# Mutating a minibinder against a phage beta-sandwich protein

The binder covers a stretch of beta strands and neighboring loops, where exposed backbone lies among aromatic, aliphatic and charged side chains. This surface belongs to the LtfC/p132/Gp6 beta-sandwich domain-containing protein from Caudoviricetes.

Target sequence: MAINLGKARRARIGVMVLSDEDDWTLQLYPEDGSKWPVGTTAWCRWYDSLGGVIQSLDAIYSADYLTFTMQSDGTPKPADIPDGSAFKIRVSMPGSPTTESTVWRGDVEKE

The 67-residue minibinder has three strands and a helix, and its first strand pairs with a strand of the target.

Starting binder: SIDEIIALQLPSGKKKRSPRMVAFLFVSKKTGREIIRERRIDAKGLTPEELLAKARAIAKEVRAEDD

Predicted complex (target, then binder):
Amino acid sequence: MAINLGKARRARIGVMVLSDEDDWTLQLYPEDGSKWPVGTTAWCRWYDSLGGVIQSLDAIYSADYLTFTMQSDGTPKPADIPDGSAFKIRVSMPGSPTTESTVWRGDVEKE
Amino acid sequence: SIDEIIALQLPSGKKKRSPRMVAFLFVSKKTGREIIRERRIDAKGLTPEELLAKARAIAKEVRAEDD
């Protein structure tokens, strides 16, 4: 079995672009247009190089999308997130038991 | 169950920014692998609905490339 360079690329860390002067809004959509079940939660955490949590942000639920917002003058704000910070976005969907998934992860690039 | 998710960054009102779109395949039950793909979408002049429609079209293309 050959090691697939495409597999390495598919496991590649993503890039979140932030700017200290701008608000940041990210929305999570089901690709097929289905609705998020009531009770779905999501969060974004940012980490320093030692794995410590720098900031955490909860999404606001709606059936059509989950929304993360950082206002440029808010708490947390893009200025609180250093260039090169790691991030991870996770979703928890209701059930017995609940289902949790990492939906996006990578590093922050500051403009 | 929702298996495929688009993360779509919306443009700010202060600057014209291209959002980064990521088509996610979180842990596939077939393969057990987490799959993350990204594409850049130029958001200039687009409504959020238009951005989402483009993101969905791109997500389908990205999935077809990965099988």

All structures and effects described here are computed, from predicted complexes assessed at their interface, and none is measured. Each mutant is made from the working design, the best binder so far, and is compared with it.

## 1. I58L

Q: What does I58L do in the binder's helix?

A: It is computed to be neutral. Neither isoleucine nor its isomer leucine holds a contact with the target here. Binder Arg37 comes near the like-charged target Arg9, and the working design stays as it is.

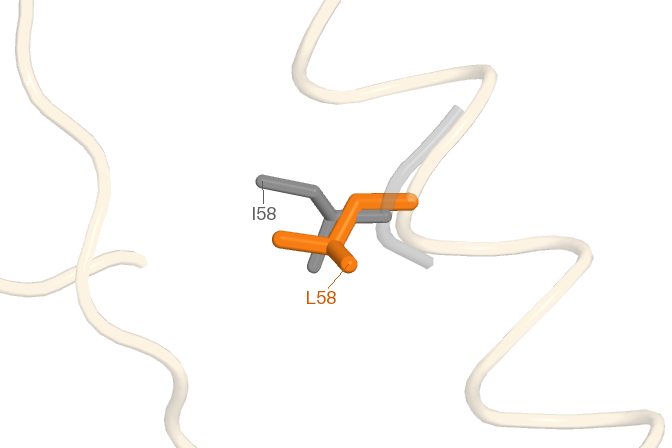
I58L, with the old side chain gray and the new one orange; target residues, blue in close-ups, are too distant to appear here. In every panel, a dashed line is a polar contact in that particular model; only those that persist from model to model count as bonds in the text.

## 2. A7V/R56K

Q: How does the conservative pair A7V/R56K fare?

A: It brings a large predicted loss, and the mutant cannot be placed reliably on the target. Beforehand, first-strand Ala7 rests against target Leu26, and helix residue Arg56 hydrogen-bonds to the backbone of target Pro30 and Glu31. Valine may crowd the strand pairing, or lysine may fail to reproduce arginine's hydrogen bonds.

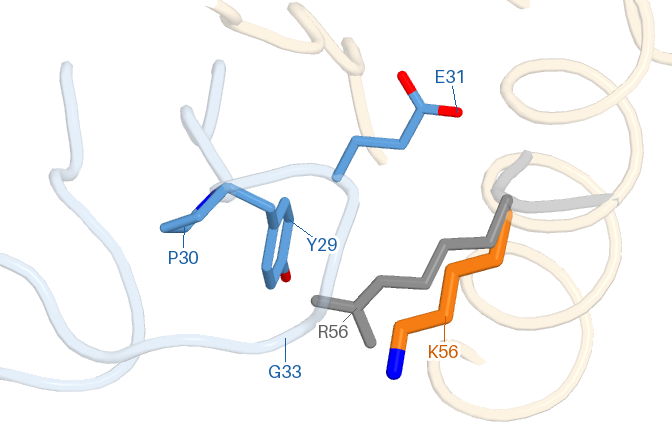
R56K laid onto the earlier pose, with target Tyr29, Pro30, Glu31 and Gly33.

## 3. E4W/E34P/I36T/V62L

Q: What follows from E4W/E34P/I36T/V62L?

A: Predicted binding is about the same, so the mutant is set aside. Binder Trp4 keeps the backbone hydrogen bond and packing with target Glu31 while removing a nearby like charge. In the third strand, Pro34 gives up a salt bridge to target Arg105. Binder positions 36 and 62 make little or no contact before or after. Opposing effects may cancel.

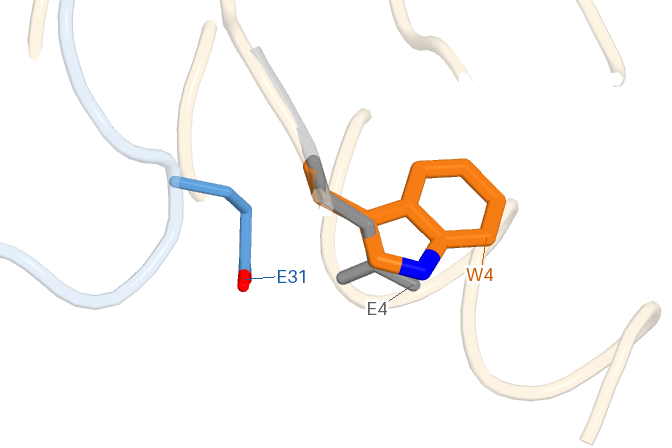
E4W beside target Glu31.

## 4. E4F/Q9D/V27T/E34P

Q: What is the effect of E4F/Q9D/V27T/E34P?

A: This mutant is predicted to improve binding and becomes the working design. Binder Phe4 retains the backbone bond and packing with target Glu31, without glutamate's repulsion. Binder Asp9 only grazes target Trp24, where glutamine had packed, and second-strand position 27 stays out of contact.

Binder Pro34 again forfeits the salt bridge, and contacts from binder Lys14 to target Ser72 and binder Ala59 to target Glu31 also go. Charge relief may help, but mutant 3 has it too, so the contacts do not fully explain the gain.

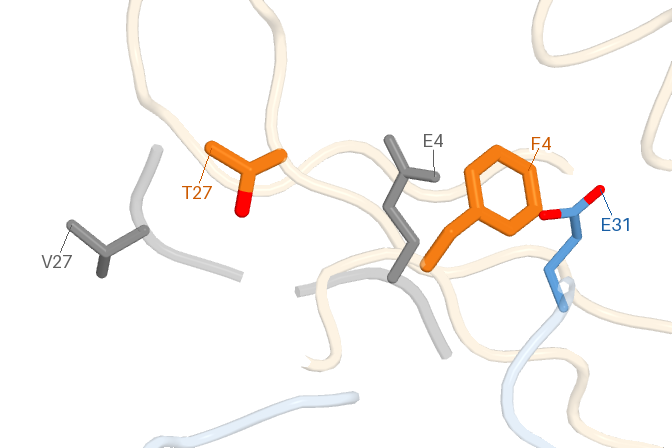
E4F and V27T, with target Glu31.

## 5. I2W

Q: What happens when I2W enlarges a side chain near the binder's N terminus?

A: It is predicted to impair binding. Binder Ile2 nestles against target Pro30, Trp36 and Met93, whereas tryptophan leaves this hydrophobic cluster and merely brushes target Ser101. The indole is probably too bulky for the site.

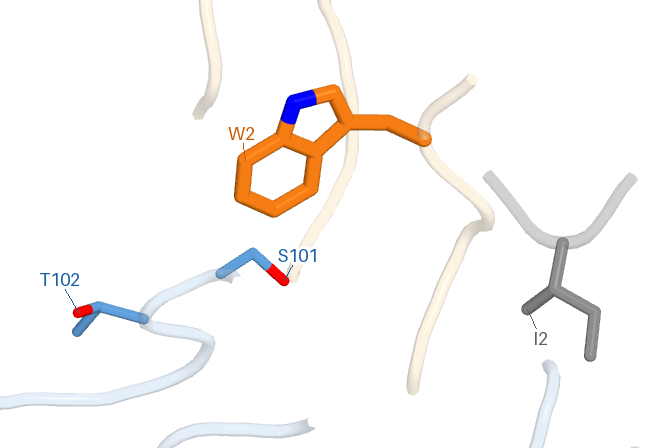
I2W, with the old binder laid onto the new pose near target Ser101 and Thr102.

## 6. I2T/R33E/E38L/K60R

Q: How does I2T/R33E/E38L/K60R compare with the working design?

A: It is computed to be unfavorable. Binder Thr2 still reaches target Trp36 and Met93 but loses Pro30. Binder Glu33 drops arginine's contacts with target Arg9, and binder Leu38 stays against target Gly14 but cannot make glutamate's hydrogen bond to the backbone of target Val15. Binder position 60 remains marginal. New contacts elsewhere, including bonds from binder Ser1 to target Asp32 and Ser34, apparently do not compensate.

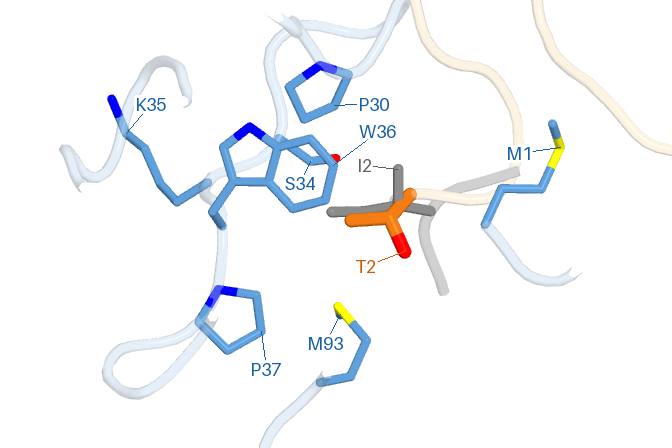
I2T among target residues including Pro30, Trp36 and Met93.

## 7. L8M/S12V/K15Q/E38D

Q: What comes of L8M/S12V/K15Q/E38D?

A: The predicted loss is large, leaving no trustworthy complex. In the working design, Leu8 pairs with target Gln27 and lies against target Tyr29, while binder Ser12 bonds to the backbone of target Asp23 and binder Lys15 hardly engages. Valine lacks serine's hydroxyl, and binder Asp38 may be too short to reach target Val15, but neither cause is isolated.

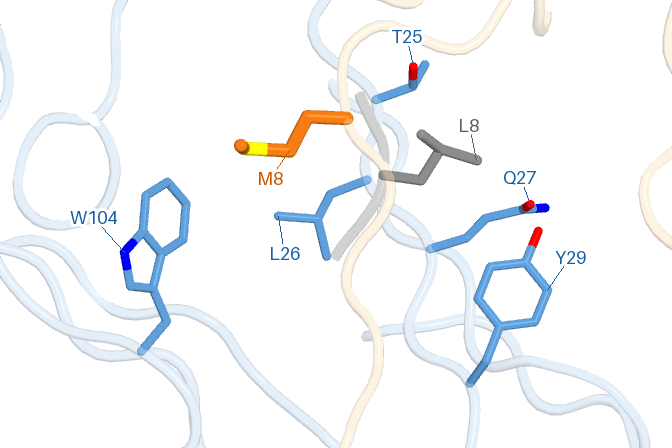
L8M with target Thr25, Leu26, Gln27, Tyr29 and Trp104.

## 8. I5M

Q: What does the hydrophobic swap I5M do in the first strand?

A: It is predicted to impair binding greatly. Binder Ile5 touches target Leu28, Trp36 and Val103, and methionine keeps all but Leu28. That modest change hardly explains so large an effect. Beta-branched isoleucine may also brace the strand better than flexible methionine.

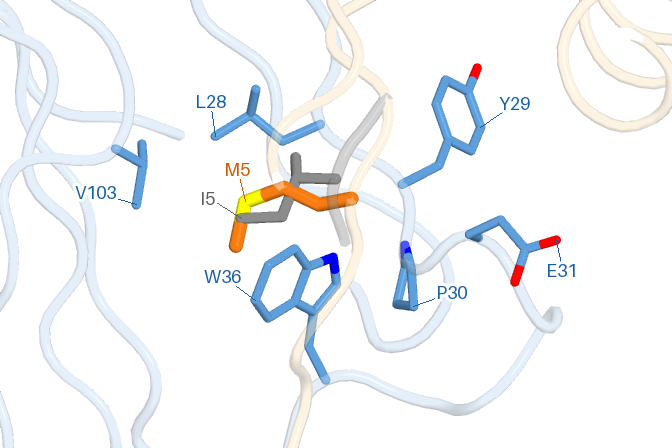
I5M near target Leu28, Trp36 and Val103.

## 9. L8F/L10Y

Q: How do the aromatic rings of L8F/L10Y fare?

A: The result is a predicted loss. Binder Phe8 preserves leucine's contacts with target Gln27 and Tyr29, as binder Tyr10 does with target Thr25 and Gln27. Binder Ala59 even regains target Glu31. The contacts leave the loss unexplained, though rings may fit this surface less comfortably.

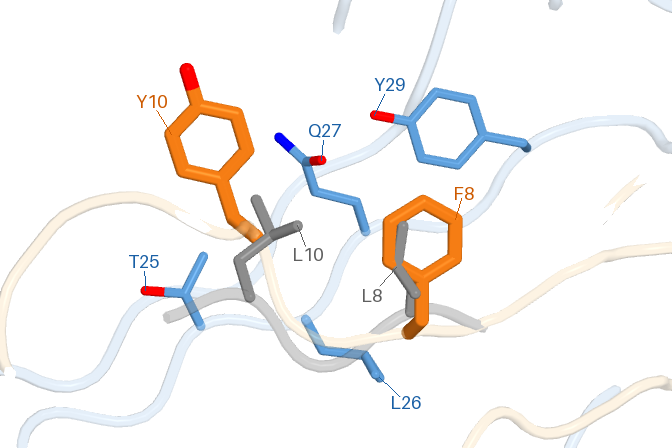
L8F and L10Y with target Thr25, Leu26, Gln27 and Tyr29.

## 10. I6T/L10Q

Q: What if I6T/L10Q puts polar side chains along the pairing segment?

A: The mutant is computed to be strongly unfavorable, and its position on the target is uncertain. Binder Ile6 and Leu10 had made backbone bonds to target Tyr29 and Thr25, respectively. Threonine and glutamine could form those too, which suggests that hydrophobic packing matters at one or both positions.

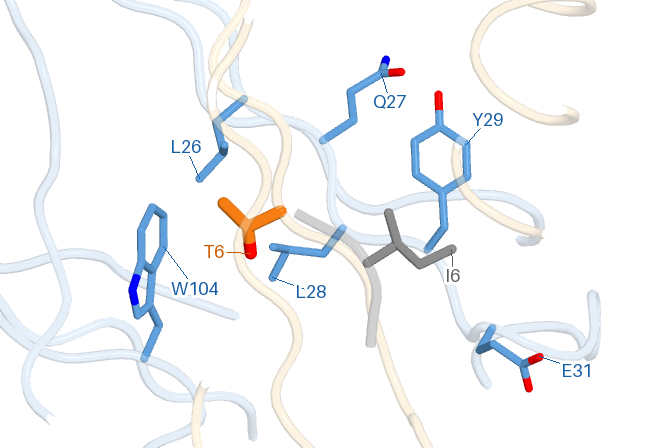
I6T laid onto the earlier pose, near target Gln27, Tyr29 and Glu31.

## 11. I2V/R17H/A23E/E38D

Q: Where does I2V/R17H/A23E/E38D lead?

A: It leads to a large predicted loss, without a dependable bound structure. The mutations shorten binder Ile2 and Glu38, replace the binder arginine that forms salt bridges to target Asp22 and Glu111, and put a charge where binder Ala23 meets target Trp104. Burying a carboxylate could be costly, but any of these mutations may contribute.

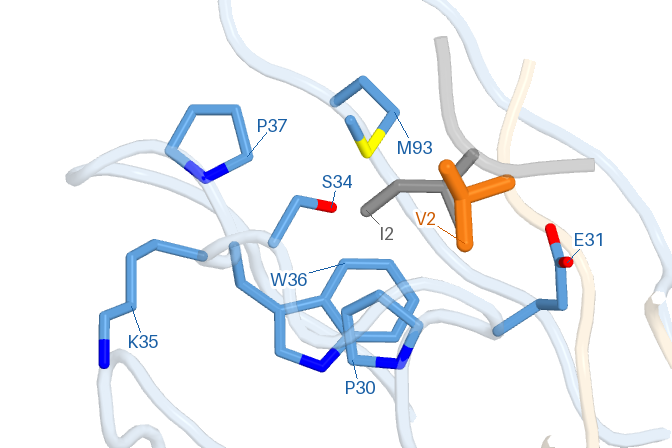
I2V near target Pro30, Trp36 and Met93.

## 12. F4Y/D9P/L10Y/A23L

Q: How does the binder respond to F4Y/D9P/L10Y/A23L?

A: The set is predicted to impair binding severely. Binder Tyr4 and Leu23 keep the contacts with target Glu31 and Trp104, respectively. However, binder Tyr10 loses the backbone bond to target Thr25, and binder Glu38 loses its bond to target Val15. Since Tyr10 stays paired in mutant 9, proline may be distorting the strand's end, or the bulkier Leu23 may be pushing the surfaces apart.

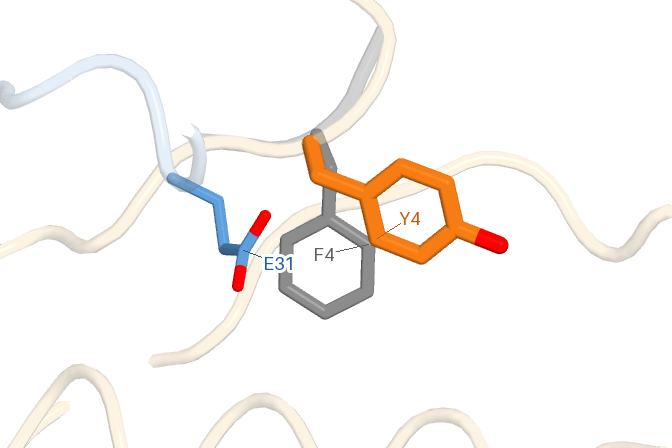
F4Y beside target Glu31.

## 13. I6L/L8K/R17Q/E38M

Q: What does I6L/L8K/R17Q/E38M do?

A: It is computed to be highly unfavorable, and no convincing complex emerges. Binder position 6 loses its beta branch, and position 8 gains a charge where leucine lay on target Tyr29. Binder Gln17 cannot form salt bridges, nor can binder Met38 replace glutamate's bond to target Val15. These possible costs cannot be separated.

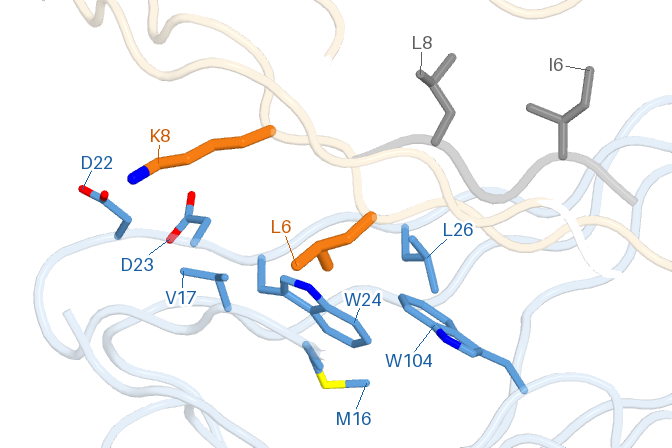
L8K and I6L laid onto the earlier pose, with target residues including Trp24, Leu26 and Trp104.

## 14. R33K

Q: What is the effect of R33K in the third strand?

A: Predicted binding is essentially unchanged, and arginine stays. Binder Arg33 lies against target Arg9 and bonds to its backbone, while lysine makes no lasting contact. That interaction therefore seems dispensable.

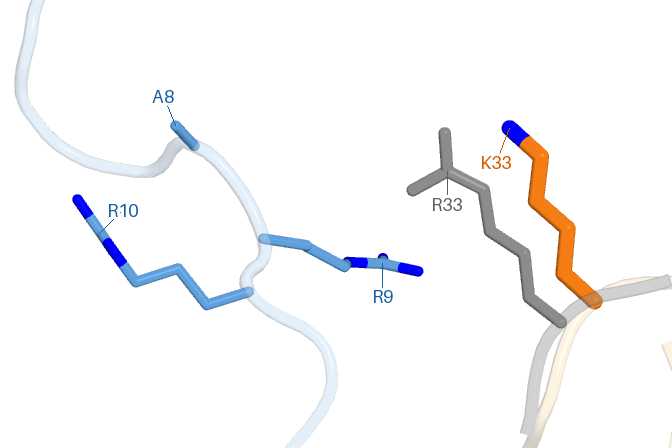
R33K with target Ala8, Arg9 and Arg10.

## 15. I5L/I6L/K15L/R33F

Q: How does I5L/I6L/K15L/R33F turn out?

A: It gives a large predicted loss, with no reliable placement. Binder Lys15 only skims target Asp22, and the contact of binder Arg33 appears expendable. Suspicion thus falls on the binder's isoleucines, which engage target Leu28, Tyr29, Glu31, Trp36 and Val103. Leucine has a different shape and favors strands less, although this mutant does not isolate that effect.

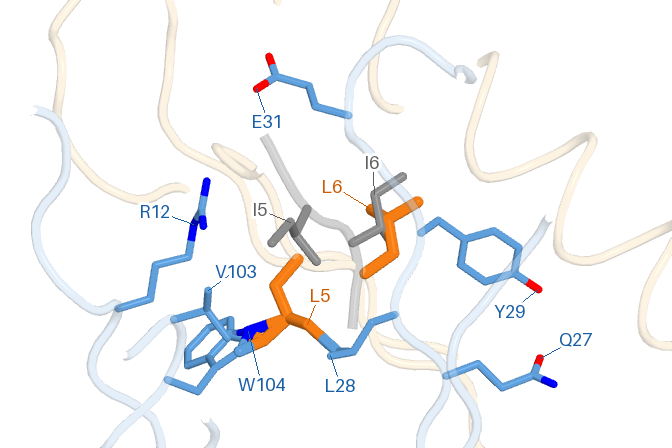
I5L and I6L near target Leu28, Tyr29, Glu31 and Val103.

## 16. L25Y/I58L

Q: What results from L25Y/I58L?

A: The pair is computed to be favorable, and both mutations enter the working design. In the second strand, Leu25 had touched target Val103 and Trp104. Tyrosine lies along target Ser101, Thr102 and Val103 and hydrogen-bonds to Ser101, suiting a partly polar surface.

The gain comes although binder Ile5 loses target Val103 and binder Arg63 loses its salt bridge to target Glu31. Because I58L alone was neutral earlier and still makes no contact, L25Y is the likely cause.

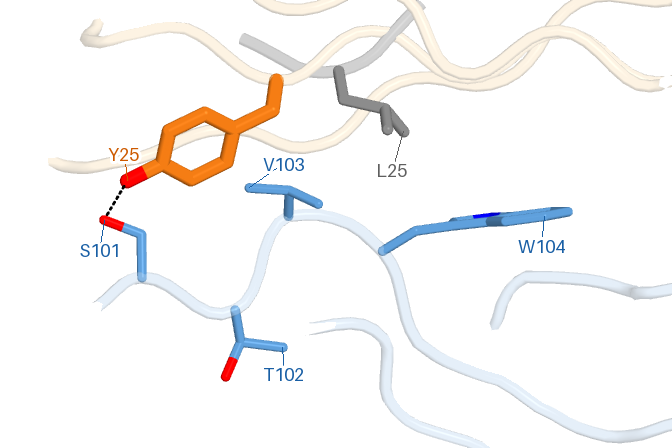
L25Y with target Ser101, Thr102, Val103 and Trp104.

## 17. K15R

Q: What does K15R do in the loop after the first strand?

A: It makes no appreciable predicted difference and is not kept. Arginine reaches target Asp22, where lysine had no stable contact. An added touch from a presumably flexible loop may be worth little.

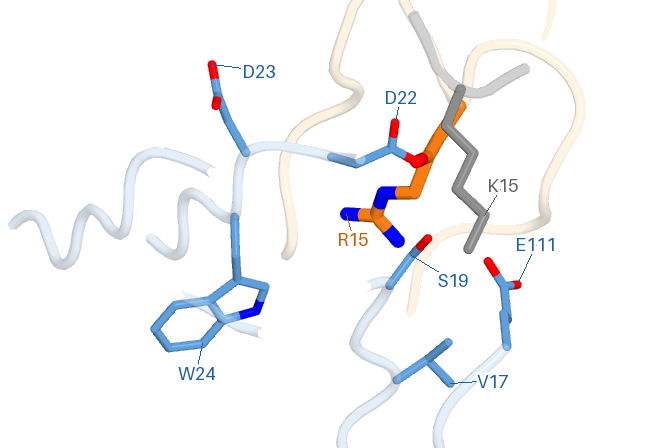
K15R near target Asp22, Asp23 and Glu111.

## 18. M21P

Q: What happens when M21P puts proline in the second strand?

A: It yields a predicted gain and is carried forward. Binder Met21 scarcely reached target Val15, whereas proline sits against target Val17 and Trp104. Neighboring binder Arg20 now packs against target Val17, bonds to its backbone and forms a salt bridge with target Glu111. Proline often disrupts strands, but here its ring may fix the backbone in a shape that presents both residues well.

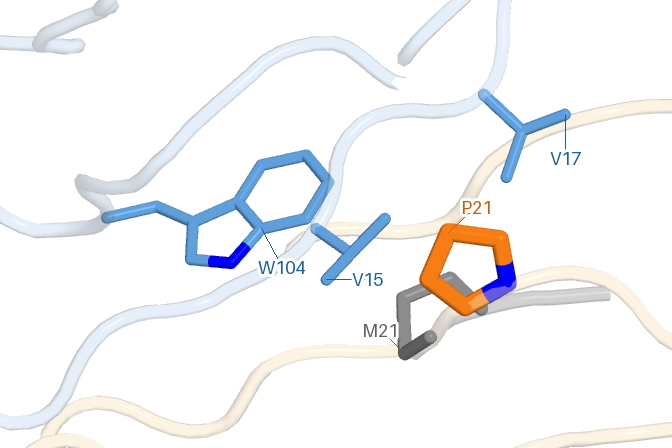
M21P with target Val15, Val17 and Trp104.

## 19. K16Y/R56S

Q: How does K16Y/R56S fare?

A: It is predicted to impair binding sharply. Binder Tyr16 loses lysine's faint contacts with target Asp22 and Glu111, and binder Ser56 loses the bonds to the backbone of target Pro30 and Glu31. The binder shifts, its Leu10 unpairing from target Thr25 and its Arg20 leaving target Val17. Loss of an arginine anchor is plausible and fits mutant 2, though neither mutant changes it alone.

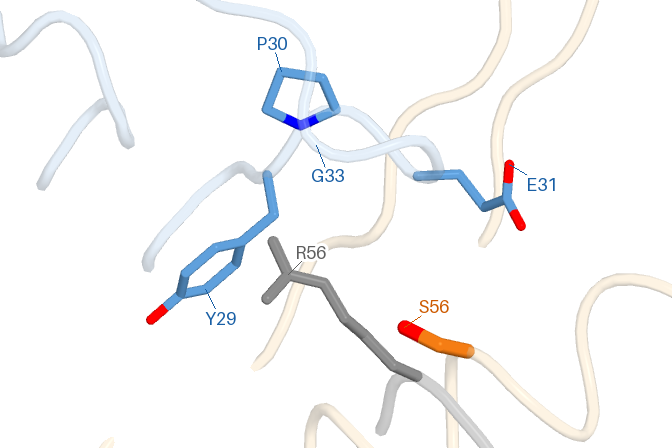
R56S with target Tyr29, Pro30, Glu31 and Gly33.

## What this target wants

The best design is mutant 18, which carries E4F/Q9D/M21P/L25Y/V27T/E34P/I58L. It shows a large predicted gain over the start, with a confidently modelled interface.

Final binder: SIDFIIALDLPSGKKKRSPRPVAFYFTSKKTGRPIIRERRIDAKGLTPEELLAKARALAKEVRAEDD

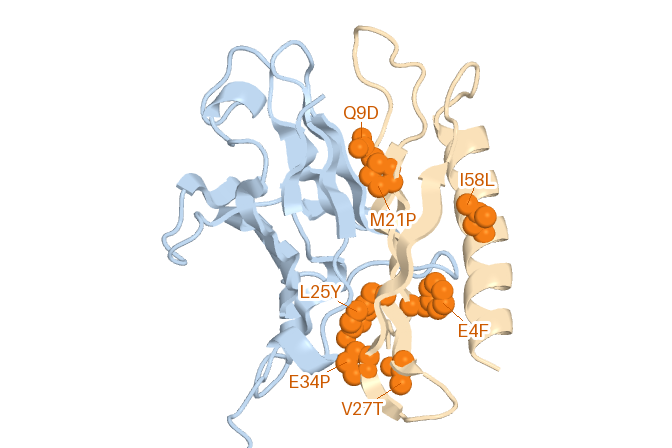
The final complex, with the target pale blue, the binder pale orange and side chains that differ from the start as orange spheres.

The predictions favor a binder whose backbone at positions 4, 6, 8 and 10 pairs with target Glu31, Tyr29, Gln27 and Thr25. Along this binder segment they prefer beta-branched Ile5 and Ile6 and aliphatic Leu8 and Leu10, and they accept an uncharged aromatic at position 4. Binder Ile2 supplies a medium-sized hydrophobe for target Pro30, Trp36 and Met93.

On the second strand, they favor compact Pro21 and Ala23 against target Trp104, Tyr25 beside target Ser101, and Arg20 reaching target Val17 and Glu111. Long polar side chains that bond to target backbone, binder Glu38 and Arg56, also appear worth keeping. Only the preferences at binder positions 2, 5 and 21 rest on single mutations, so the others are less certain.

The predictions argue against a bulky ring at binder position 2 or methionine at 5 and, more tentatively, against polar replacements at 6, 8 and 10, aromatics at 8 and 10, proline at 9, and shorter side chains at 38 and 56. Conservative swaps at peripheral positions 15, 33 and 58 are expected to change little.